# Shaping an antibody Fv against a Sebaldella monooxygenase

The target is an antibiotic biosynthesis monooxygenase from the bacterium Sebaldella; the sequence used here may be one domain of it.

Target sequence: MVVVTAKMFFNQGKLKEAENILKELIEKTNQEDGCIEYKSYLSNSSSDEIVIIEKWESQAHLDAHMKTKHFTELLPKIGEMCSKKTEISVYSPLI

The binder is an antibody Fv, a VH and VL pair, numbered sequentially along each chain as shown. Every structure and every verdict on binding below is computed; nothing has been measured.

The site combines a hydrophobic patch (Met66, Phe71, Leu75 and Ile88) with charged residues, including Asp63, Glu80 and Lys85, and a loop around Ser83 with exposed backbone. In the starting model, VL covers much of the patch, while VH reaches toward Asn11, Ser83 and the charges.

Starting VH and VL: VH: QVQLQESGPGLVAPSQSLSITCTVSGFILKNSTVNWVRQPPGKGLEWLGMIESDGDTYYNSALKSRLSISKDNSKSQVFLKMNSLHTDDTARYYCARDSILDMLYWGQGTTLTVSS VL: DIVLTQSPASLSASVGETVTITCRASGNVNGLVAWYQQKQGKSPQLLVYYSMILADGVPSRFSGSGSGTQYSLKINSLQPEDFGSYYCQHDGSKSSTFGGGTKLEIK

Predicted complex (target, then binder):
Amino acid sequence: MVVVTAKMFFNQGKLKEAENILKELIEKTNQEDGCIEYKSYLSNSSSDEIVIIEKWESQAHLDAHMKTKHFTELLPKIGEMCSKKTEISVYSPLI
Amino acid sequence: QVQLQESGPGLVAPSQSLSITCTVSGFILKNSTVNWVRQPPGKGLEWLGMIESDGDTYYNSALKSRLSISKDNSKSQVFLKMNSLHTDDTARYYCARDSILDMLYWGQGTTLTVSS
Amino acid sequence: DIVLTQSPASLSASVGETVTITCRASGNVNGLVAWYQQKQGKSPQLLVYYSMILADGVPSRFSGSGSGTQYSLKINSLQPEDFGSYYCQHDGSKSSTFGGGTKLEIK
């Protein structure tokens, strides 16, 4: 199992505009083979920051995810609303 | 279309200062991070620094004492200044916009020659 | 600061061969590696981002791979237009770095 955190930083007021795009990305990603969890969370310290927490059965499933049409088409659109690049961290299960 | 265009003096004498302007279009500068990168003739790429959407700046630690990056969001322009030029500063200078997931979109670059 | 060690520094190969360029990071970069092609006299062009995603319009003979500290760019069935220099790149939150480059010459 591979776990990913993706922190996204939106320009002021842009997160609300991005919500429909984020919803489509999340809905389509949760239909992918090997997607255990793909959910977005709002930061309690900034109304312009979110994290997506992802759980994948394997690295191969995560690799396939990044080649999907919904990933490659929707991520650039979200990126136009961000103030800086996404912060990615990758984890393995500890326990 | 995302476009970045560098313009500068072309030729500058040693010990003088450099100012290069990056003019951008096809994206909103105030919402973006712009990097400066240089390439000496026949050598590799060297990151110089960046300016974030909020105006925060970060620099290559080896060059920080000589560099200043600023911008004018209303003119869609980013500025690179470098003081105390040496002949080793001869290079092609690029500006490049960050995108999501560690991508850069590059300008064409402008050549600076430092020579007496 | 992350240092990228790119190898080889230069490489000669024939049309039709498969070549691999490597990029080693001094610390874990979590797949945040991009690859650029630079033809002589031109600006760098993005080939691969997030270690493995092909940029739009890049031929499928290019592929990126790697994780942690070890990353590779592979070119299958080398073509004459693939001549040029290749750079890996990593962005930190407050800095960026490039590999030293690989000059690919076609025999």

Each step below changes the parent sequence, meaning the best design so far. Before reading each verdict, try to predict it from the chemistry.

## The VL side, over Met66

The first step changes VL Met52 to Lys. Met52 sits in CDR-L2 and packs against the target's Asp63 and Met66. The variant is inferior by the score, so the parent sequence keeps Met52. The model gives no reliable placement for the new side chain. A likely reason is that a charged lysine suits Met66 less well than a hydrophobic side chain, even with Asp63 nearby.

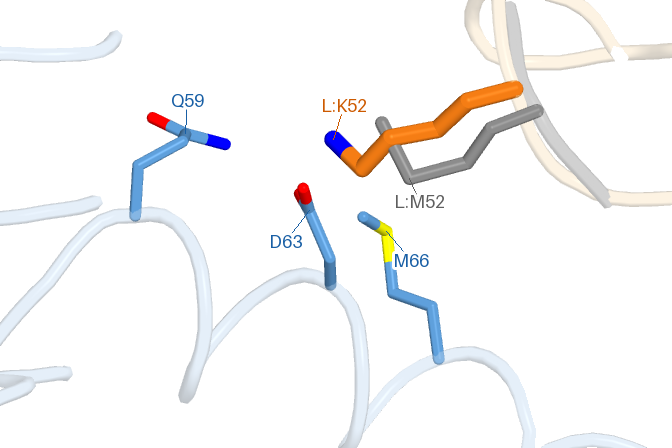
VL Met52 to Lys, with the old side chain gray, the new one orange and target residues Gln59, Asp63 and Met66 blue; the variant is laid onto the earlier pose. Only one of the repeated predictions is pictured each time, with dashes for its possible hydrogen bonds; the description keeps to bonds found in a majority of the models.

Next, VL Tyr50 changes to Asn, also in CDR-L2. The tyrosine packs on Met66 and Ile88. Computed binding goes down, and Tyr50 stays. The asparagine's own contacts cannot be read with confidence, but it is smaller and lacks the aromatic ring, so it probably covers these hydrophobic residues less well.

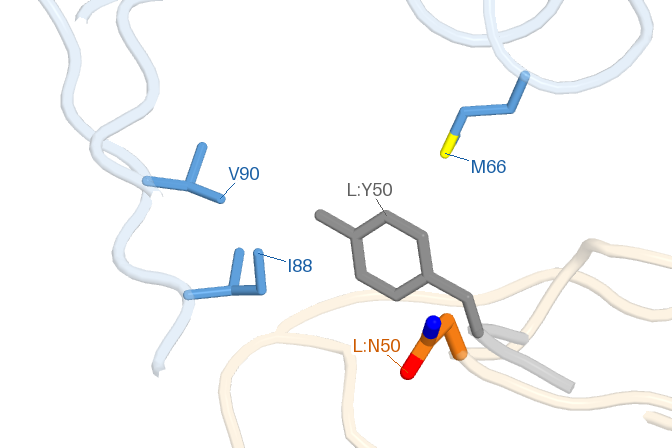
VL Tyr50 to Asn beside target residues Met66, Ile88 and Val90, laid onto the earlier pose.

## Around Ser83 and Asn11

This step makes three changes. VH Ser53 to Pro, in CDR-H2, replaces a residue that packs on Ser83 and hydrogen-bonds to its backbone. VH Arg97 to Ile, in CDR-H3, replaces the partner in a salt bridge with Glu80. VL Asn30 to His, in CDR-L1, alters a residue with only marginal contact along Ile88, Ser89 and Val90. Together they are predicted to impair binding, and none is kept. The new contacts are unresolved. Isoleucine cannot form a salt bridge and proline's side chain cannot hydrogen-bond, so either loss may contribute; the step cannot separate them.

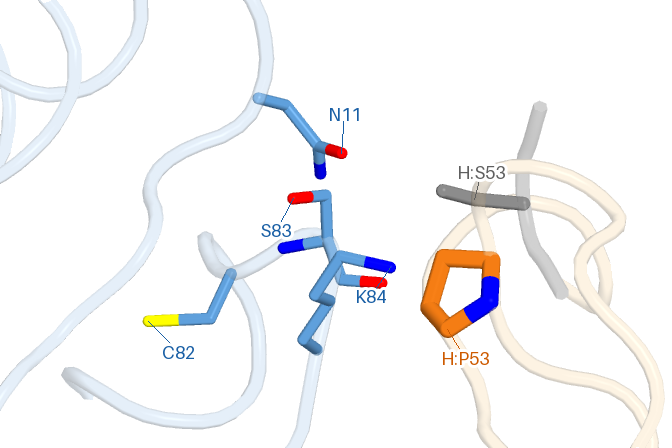
VH Ser53 to Pro near target residues Asn11, Cys82, Ser83 and Lys84.

VH Asn31, in CDR-H1, packs on the target's Asn11. Here it changes to Val, alone. The variant is inferior by the score, and Asn31 remains. No dependable contact can be assigned to the valine. It has no polar group to offer Asn11, which may be the cost.

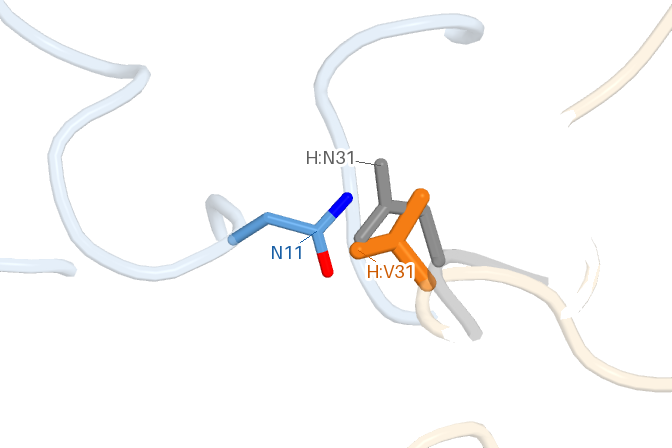
VH Asn31 to Val beside target residue Asn11, laid onto the earlier pose.

The same position now changes from Asn to Lys, together with VL Ile53 to Val and VL Ala55 to Gln, both in CDR-L2. Ile53 packs on Met66 and Phe71, while Ala55 has no lasting contact with the target. Computed binding goes down, and the parent sequence is unchanged. With the new placements uncertain and three changes made at once, the cause stays open.

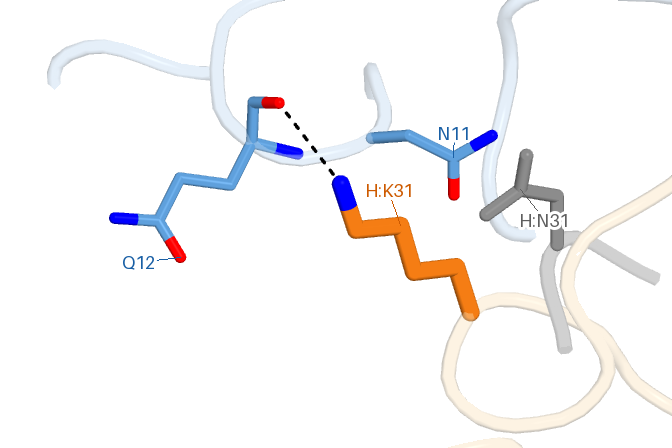
VH Asn31 to Lys near target residues Asn11 and Gln12.

## From Ile88 to the Ser83 loop

VL Leu32, in CDR-L1, packs on the target's Ile88. This step changes it to Thr, a smaller and more polar residue. Computed binding stays about level, so the parent sequence keeps Leu32. The threonine makes no lasting contact of its own, which suggests that the leucine's packing was worth little in this model.

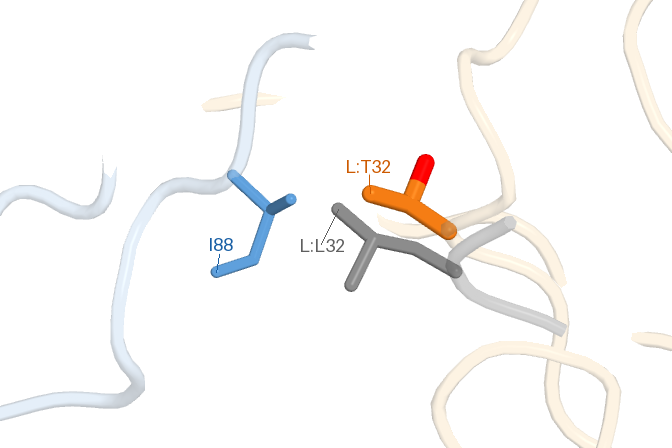
VL Leu32 to Thr beside target residue Ile88.

Three changes follow: VH Phe27 to Ile in CDR-H1, VH Ser53 to Asn and VL Tyr50 to Ser. Phe27 has no stable target contact, Ser53 holds the Ser83 backbone, and Tyr50 covers Met66 and Ile88. The trio is predicted to impair binding and is set aside. Its contacts are not reliably modelled. Replacing tyrosine with tiny serine probably uncovers hydrophobic surface, though the other two changes may matter as well.

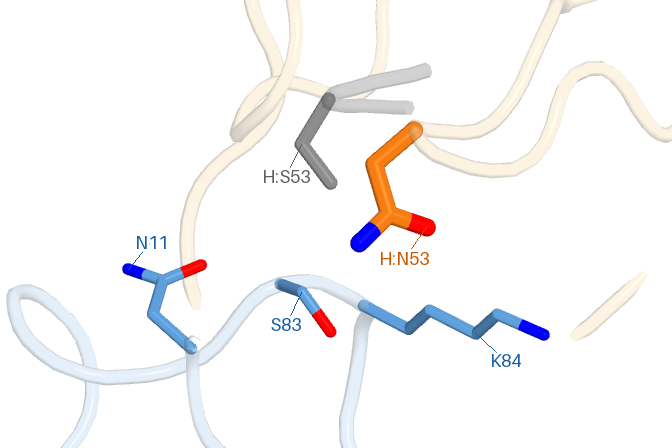
VH Ser53 to Asn near target residues Asn11, Ser83 and Lys84.

VH Ser32, in CDR-H1, makes no stable contact with the target. It changes to Lys, alone. The variant is superior by the score, and by a wide margin, so Lys32 enters the parent sequence. The lysine side chain now hydrogen-bonds to the backbone of Glu80 and Cys82. VH Leu101 also gains packing on Thr86, while VH Ser53 loses its hydrogen bond to Ser83. The likely advantage is length: lysine can reach backbone that serine could not.

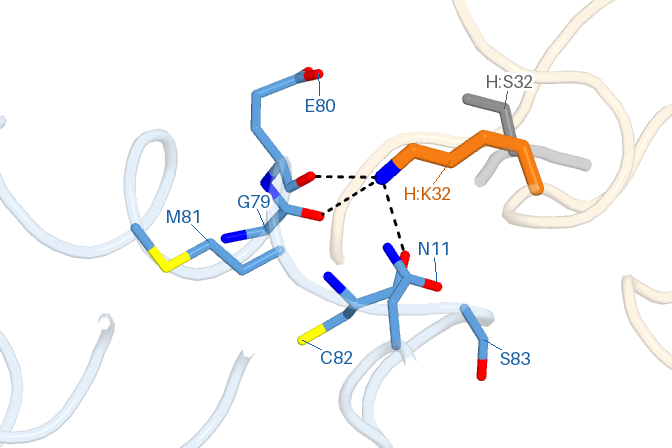
VH Ser32 to Lys near target residues Asn11, Gly79, Glu80, Met81, Cys82 and Ser83.

From this new parent, the next step combines VH Thr33 to Gly in CDR-H1, VH Ser99 to Asn in CDR-H3 and VL Met52 to Val. Thr33 hydrogen-bonds to the Ser83 backbone, Ser99 has only slight contact with Glu80 and Lys85, and Met52 packs on Asp63, Met66 and Lys67. Computed binding goes down, and all three are dropped. Gly33 keeps only a trace of contact with Ser83, Asn99 has none that lasts, and Val52 still packs on Met66 and Lys67. VH Asp54 gains a salt bridge with Lys84, but VH Ile100 loses a backbone-to-backbone hydrogen bond with Thr86. Glycine has no side chain to replace threonine's hydrogen bond, a plausible part of the loss.

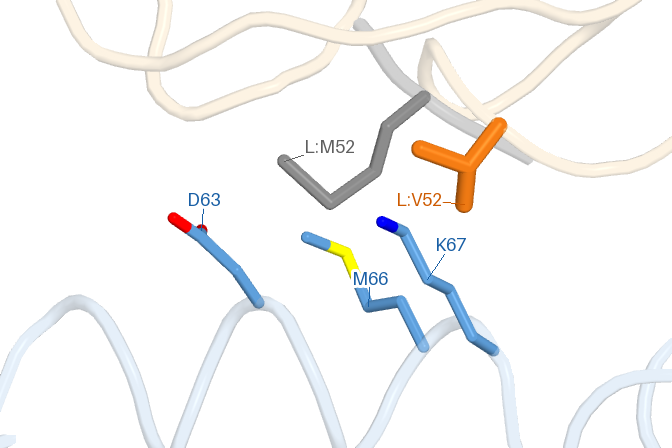
VL Met52 to Val beside target residues Asp63, Met66 and Lys67.

## Along the strand from Glu87 to Val90

Three VL changes come together here: Asn30 to Asp and Leu32 to Asn in CDR-L1, and Ser93 to Pro in CDR-L3. In the parent, Asn30 packs on Val90, Leu32 on Ile88 and Ser93 on Glu87. The set is predicted to improve binding, and all three are carried forward. Asp30 packs on Ser89 and Val90 and hydrogen-bonds to the Val90 backbone; Asn32 hydrogen-bonds to the Ile88 backbone; Pro93 still packs on Glu87. The new polar contacts with the strand's backbone probably help, but credit belongs to the set.

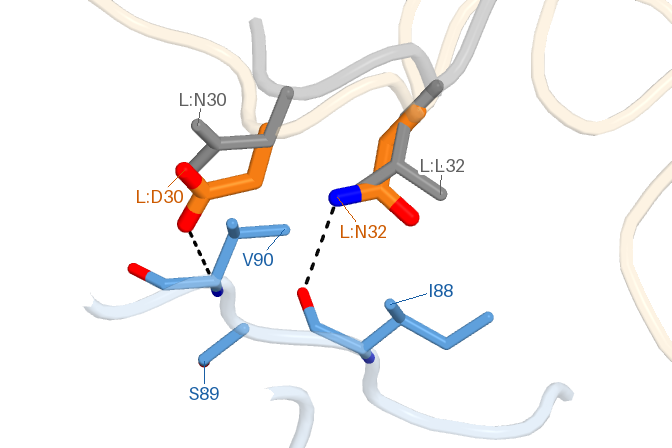
VL Asn30 to Asp and Leu32 to Asn along target residues Ile88, Ser89 and Val90.

Now VH Ser53 changes to Asp, VH Ser99 to Arg and VL Ile53 to Asn. The two serines make only marginal contacts, with Ser83 and Lys85 respectively, whereas VL Ile53 packs on Met66 and Phe71. This combination is inferior by the score and is not retained. Asp53 packs on Ser83, and Arg99 makes slight contact with Lys84 and Lys85. VL Asn53 hydrogen-bonds to the Met66 backbone but gives up the hydrophobic packing, a likely cost. VL Asn32 also loses its hydrogen bond to Ile88.

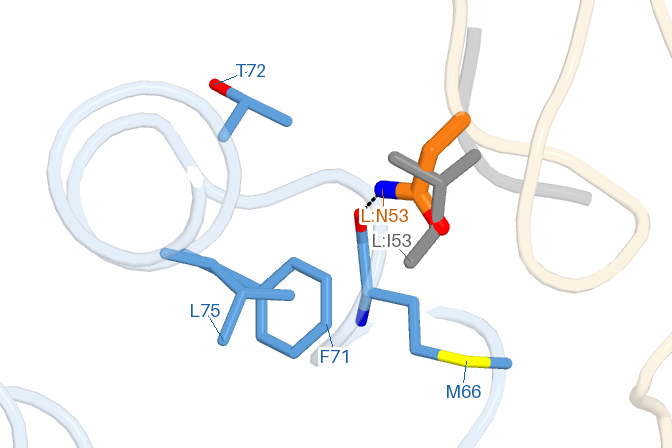
VL Ile53 to Asn near target residues Met66, Phe71, Thr72 and Leu75.

The following step joins VH Asp102 to Glu and VH Tyr105 to Val, both in CDR-H3, with VL Asp30 to Met. Asp102 and Tyr105 lie at the margins, near Lys85 and Glu80, while Asp30 packs on Ser89 and Val90 and bonds to the latter's backbone. Computed binding goes down sharply, and the parent sequence stands. Met30 barely reaches Val90, Glu102 remains marginal, and Val105 has no lasting contact. VL Asn32 and Pro93 also lose their strand contacts. Methionine's side chain cannot replace aspartate's hydrogen bond, which may explain part of the drop.

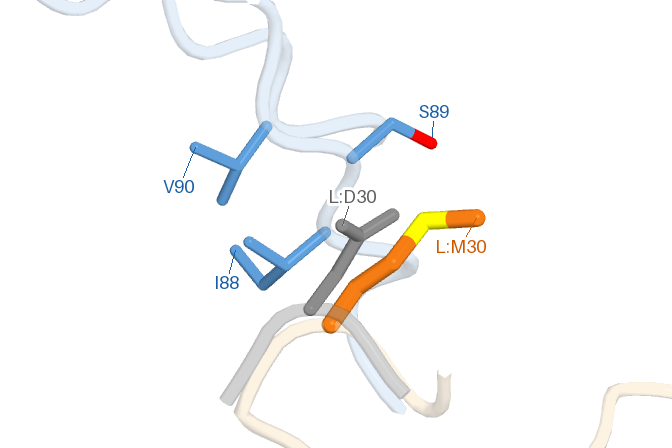
VL Asp30 to Met beside target residues Ile88, Ser89 and Val90.

## Lys85 and the hydrophobic patch

VH Asp102 changes again, this time to Thr and alone. The aspartate has only slight contact with the target's Lys85. Computed binding is essentially unchanged, and Asp102 stays. Thr102 keeps a similarly slight contact, so the negative charge appears to contribute little here.

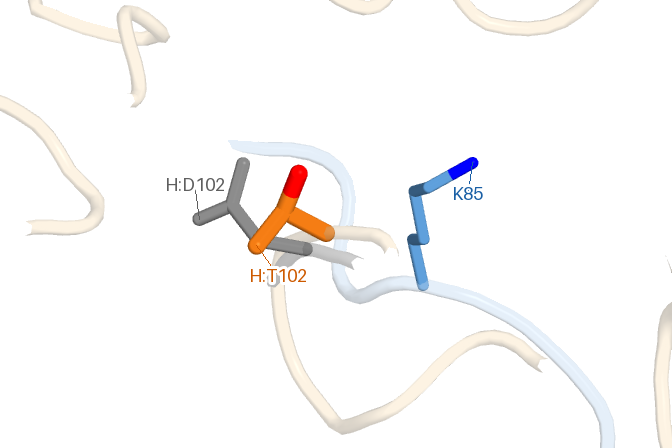
VH Asp102 to Thr beside target residue Lys85.

Next come VH Leu101 to Ala in CDR-H3, VL Met52 to Val and VL Ile53 to Val. Leu101 packs on Thr86 and Ile88, Met52 on Asp63 and Met66, and Ile53 on Met66 and Phe71. Together they are predicted to improve binding, and all three join the parent sequence. Val52 keeps Met66, and Val53 keeps both its partners, but Ala101 has only slight contact with Lys85. Since contacts are mostly kept or lost, they do not explain the gain.

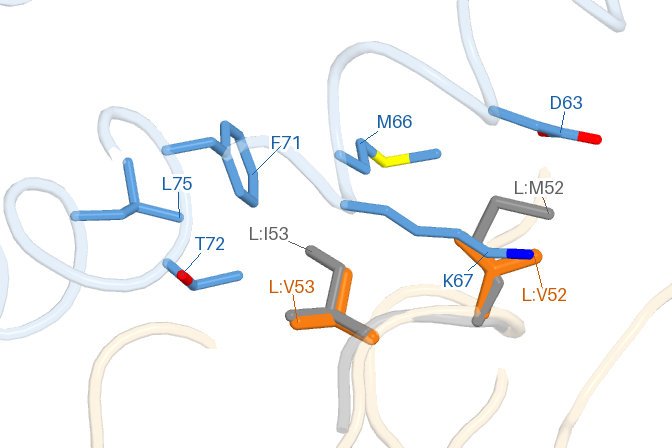
VL Met52 to Val and Ile53 to Val near target residues Asp63, Met66, Lys67, Phe71, Thr72 and Leu75.

Another step pairs VH Ser99 to Ile with VL Asp30 to His and VL Tyr49 to Trp, a framework position. Ser99 and Tyr49 have slight contacts, with Lys85 and Pro76, while Asp30 holds Ser89 and Val90. The variant is inferior by the score, leaving the parent sequence as it was. Yet His30 repeats aspartate's listed contacts, Trp49 packs on Phe71, and Ile99 makes slight contact with Pro76, Glu80 and Lys85. Nothing in these contacts accounts for the decline.

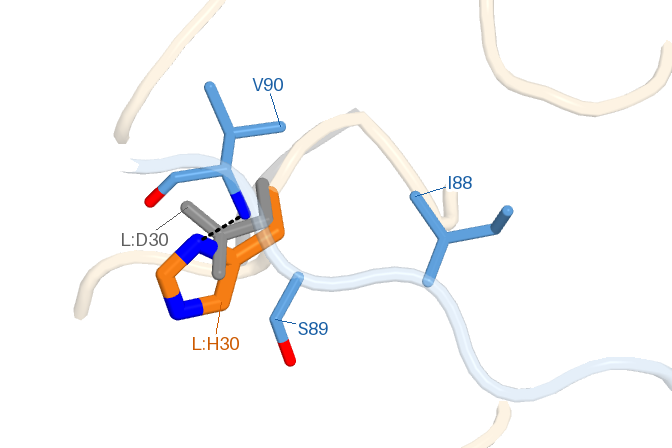
VL Asp30 to His beside target residues Ile88, Ser89 and Val90.

This step changes VH Asn31 to Tyr, VH Tyr105 to Phe and VL Tyr50 to Asp. Asn31 packs on Asn11, Tyr105 has slight contact with Glu80, and Tyr50 packs on Met66, Phe71 and Ile88. Computed binding goes down, and none of the changes is adopted. Tyr31 still packs on Asn11, and Phe105 has no lasting contact. Asp50 forms a salt bridge with Lys85 but abandons the hydrophobic trio, probably a poor exchange. VH Lys32 also loses a hydrogen bond to the Gly79 backbone.

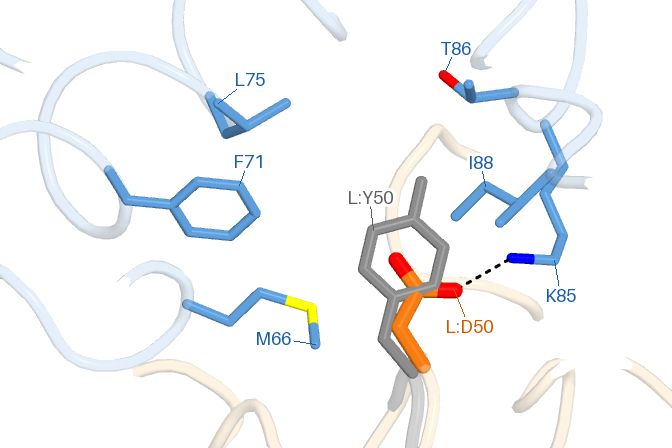
VL Tyr50 to Asp near target residues Met66, Phe71, Leu75, Lys85, Thr86 and Ile88.

The best design is therefore the parent sequence entering that last step. It carries VH Ser32 to Lys and Leu101 to Ala, with VL Asn30 to Asp, Leu32 to Asn, Met52 to Val, Ile53 to Val and Ser93 to Pro. It is far superior to the start by the score.

Final VH and VL: VH: QVQLQESGPGLVAPSQSLSITCTVSGFILKNKTVNWVRQPPGKGLEWLGMIESDGDTYYNSALKSRLSISKDNSKSQVFLKMNSLHTDDTARYYCARDSIADMLYWGQGTTLTVSS VL: DIVLTQSPASLSASVGETVTITCRASGNVDGNVAWYQQKQGKSPQLLVYYSVVLADGVPSRFSGSGSGTQYSLKINSLQPEDFGSYYCQHDGPKSSTFGGGTKLEIK

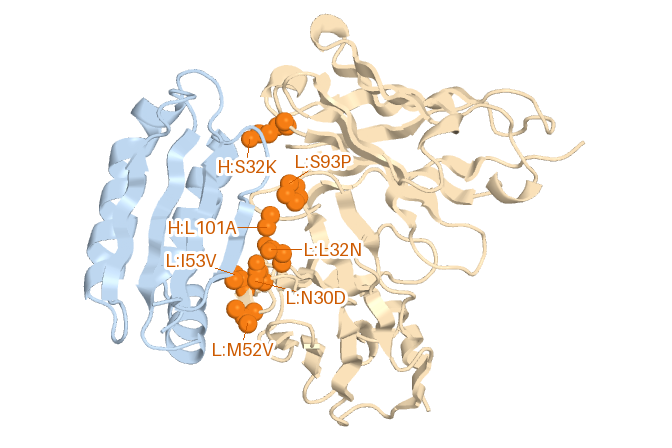
The final complex, with the target pale blue, the binder pale orange and the side chains that differ from the start shown as orange spheres.

## What this target wants from a binder

The predictions favor a long, polar, positively charged side chain at VH 32, where lysine reaches the backbone from Gly79 to Cys82. This is the clearest lesson, because that change was tested alone. Nearby, they favor keeping VH Asn31 against Asn11: valine alone scores worse, and lysine and tyrosine appear only in losing groups. VH Thr33, bonded to the Ser83 backbone, and VH Arg97, paired with Glu80, also look worth keeping, though their replacements were tested only in groups.

On the VL side, the hydrophobic patch favors tyrosine at position 50. Asparagine alone scores worse, and serine and aspartate belong to losing groups. Positions 52 and 53 seem to suit hydrophobic side chains. Lysine at 52 fails alone and asparagine at 53 fails in company, while valine at each appears in both losing and winning groups, so its own value is unsettled.

Along the strand, aspartate at VL 30 and asparagine at VL 32 can bond to the backbone, and they arrived in a winning group with proline at 93. Methionine at 30 came with a steep predicted loss, and histidine with a smaller one despite similar contacts, so contacts alone are not a full guide.

What to avoid, on these predictions, is trading broad hydrophobic cover over Met66, Phe71 and Ile88 for a single polar contact, or giving up side chains that hold the target's backbone. VH 102, at the margin, seems tolerant: threonine there changes little.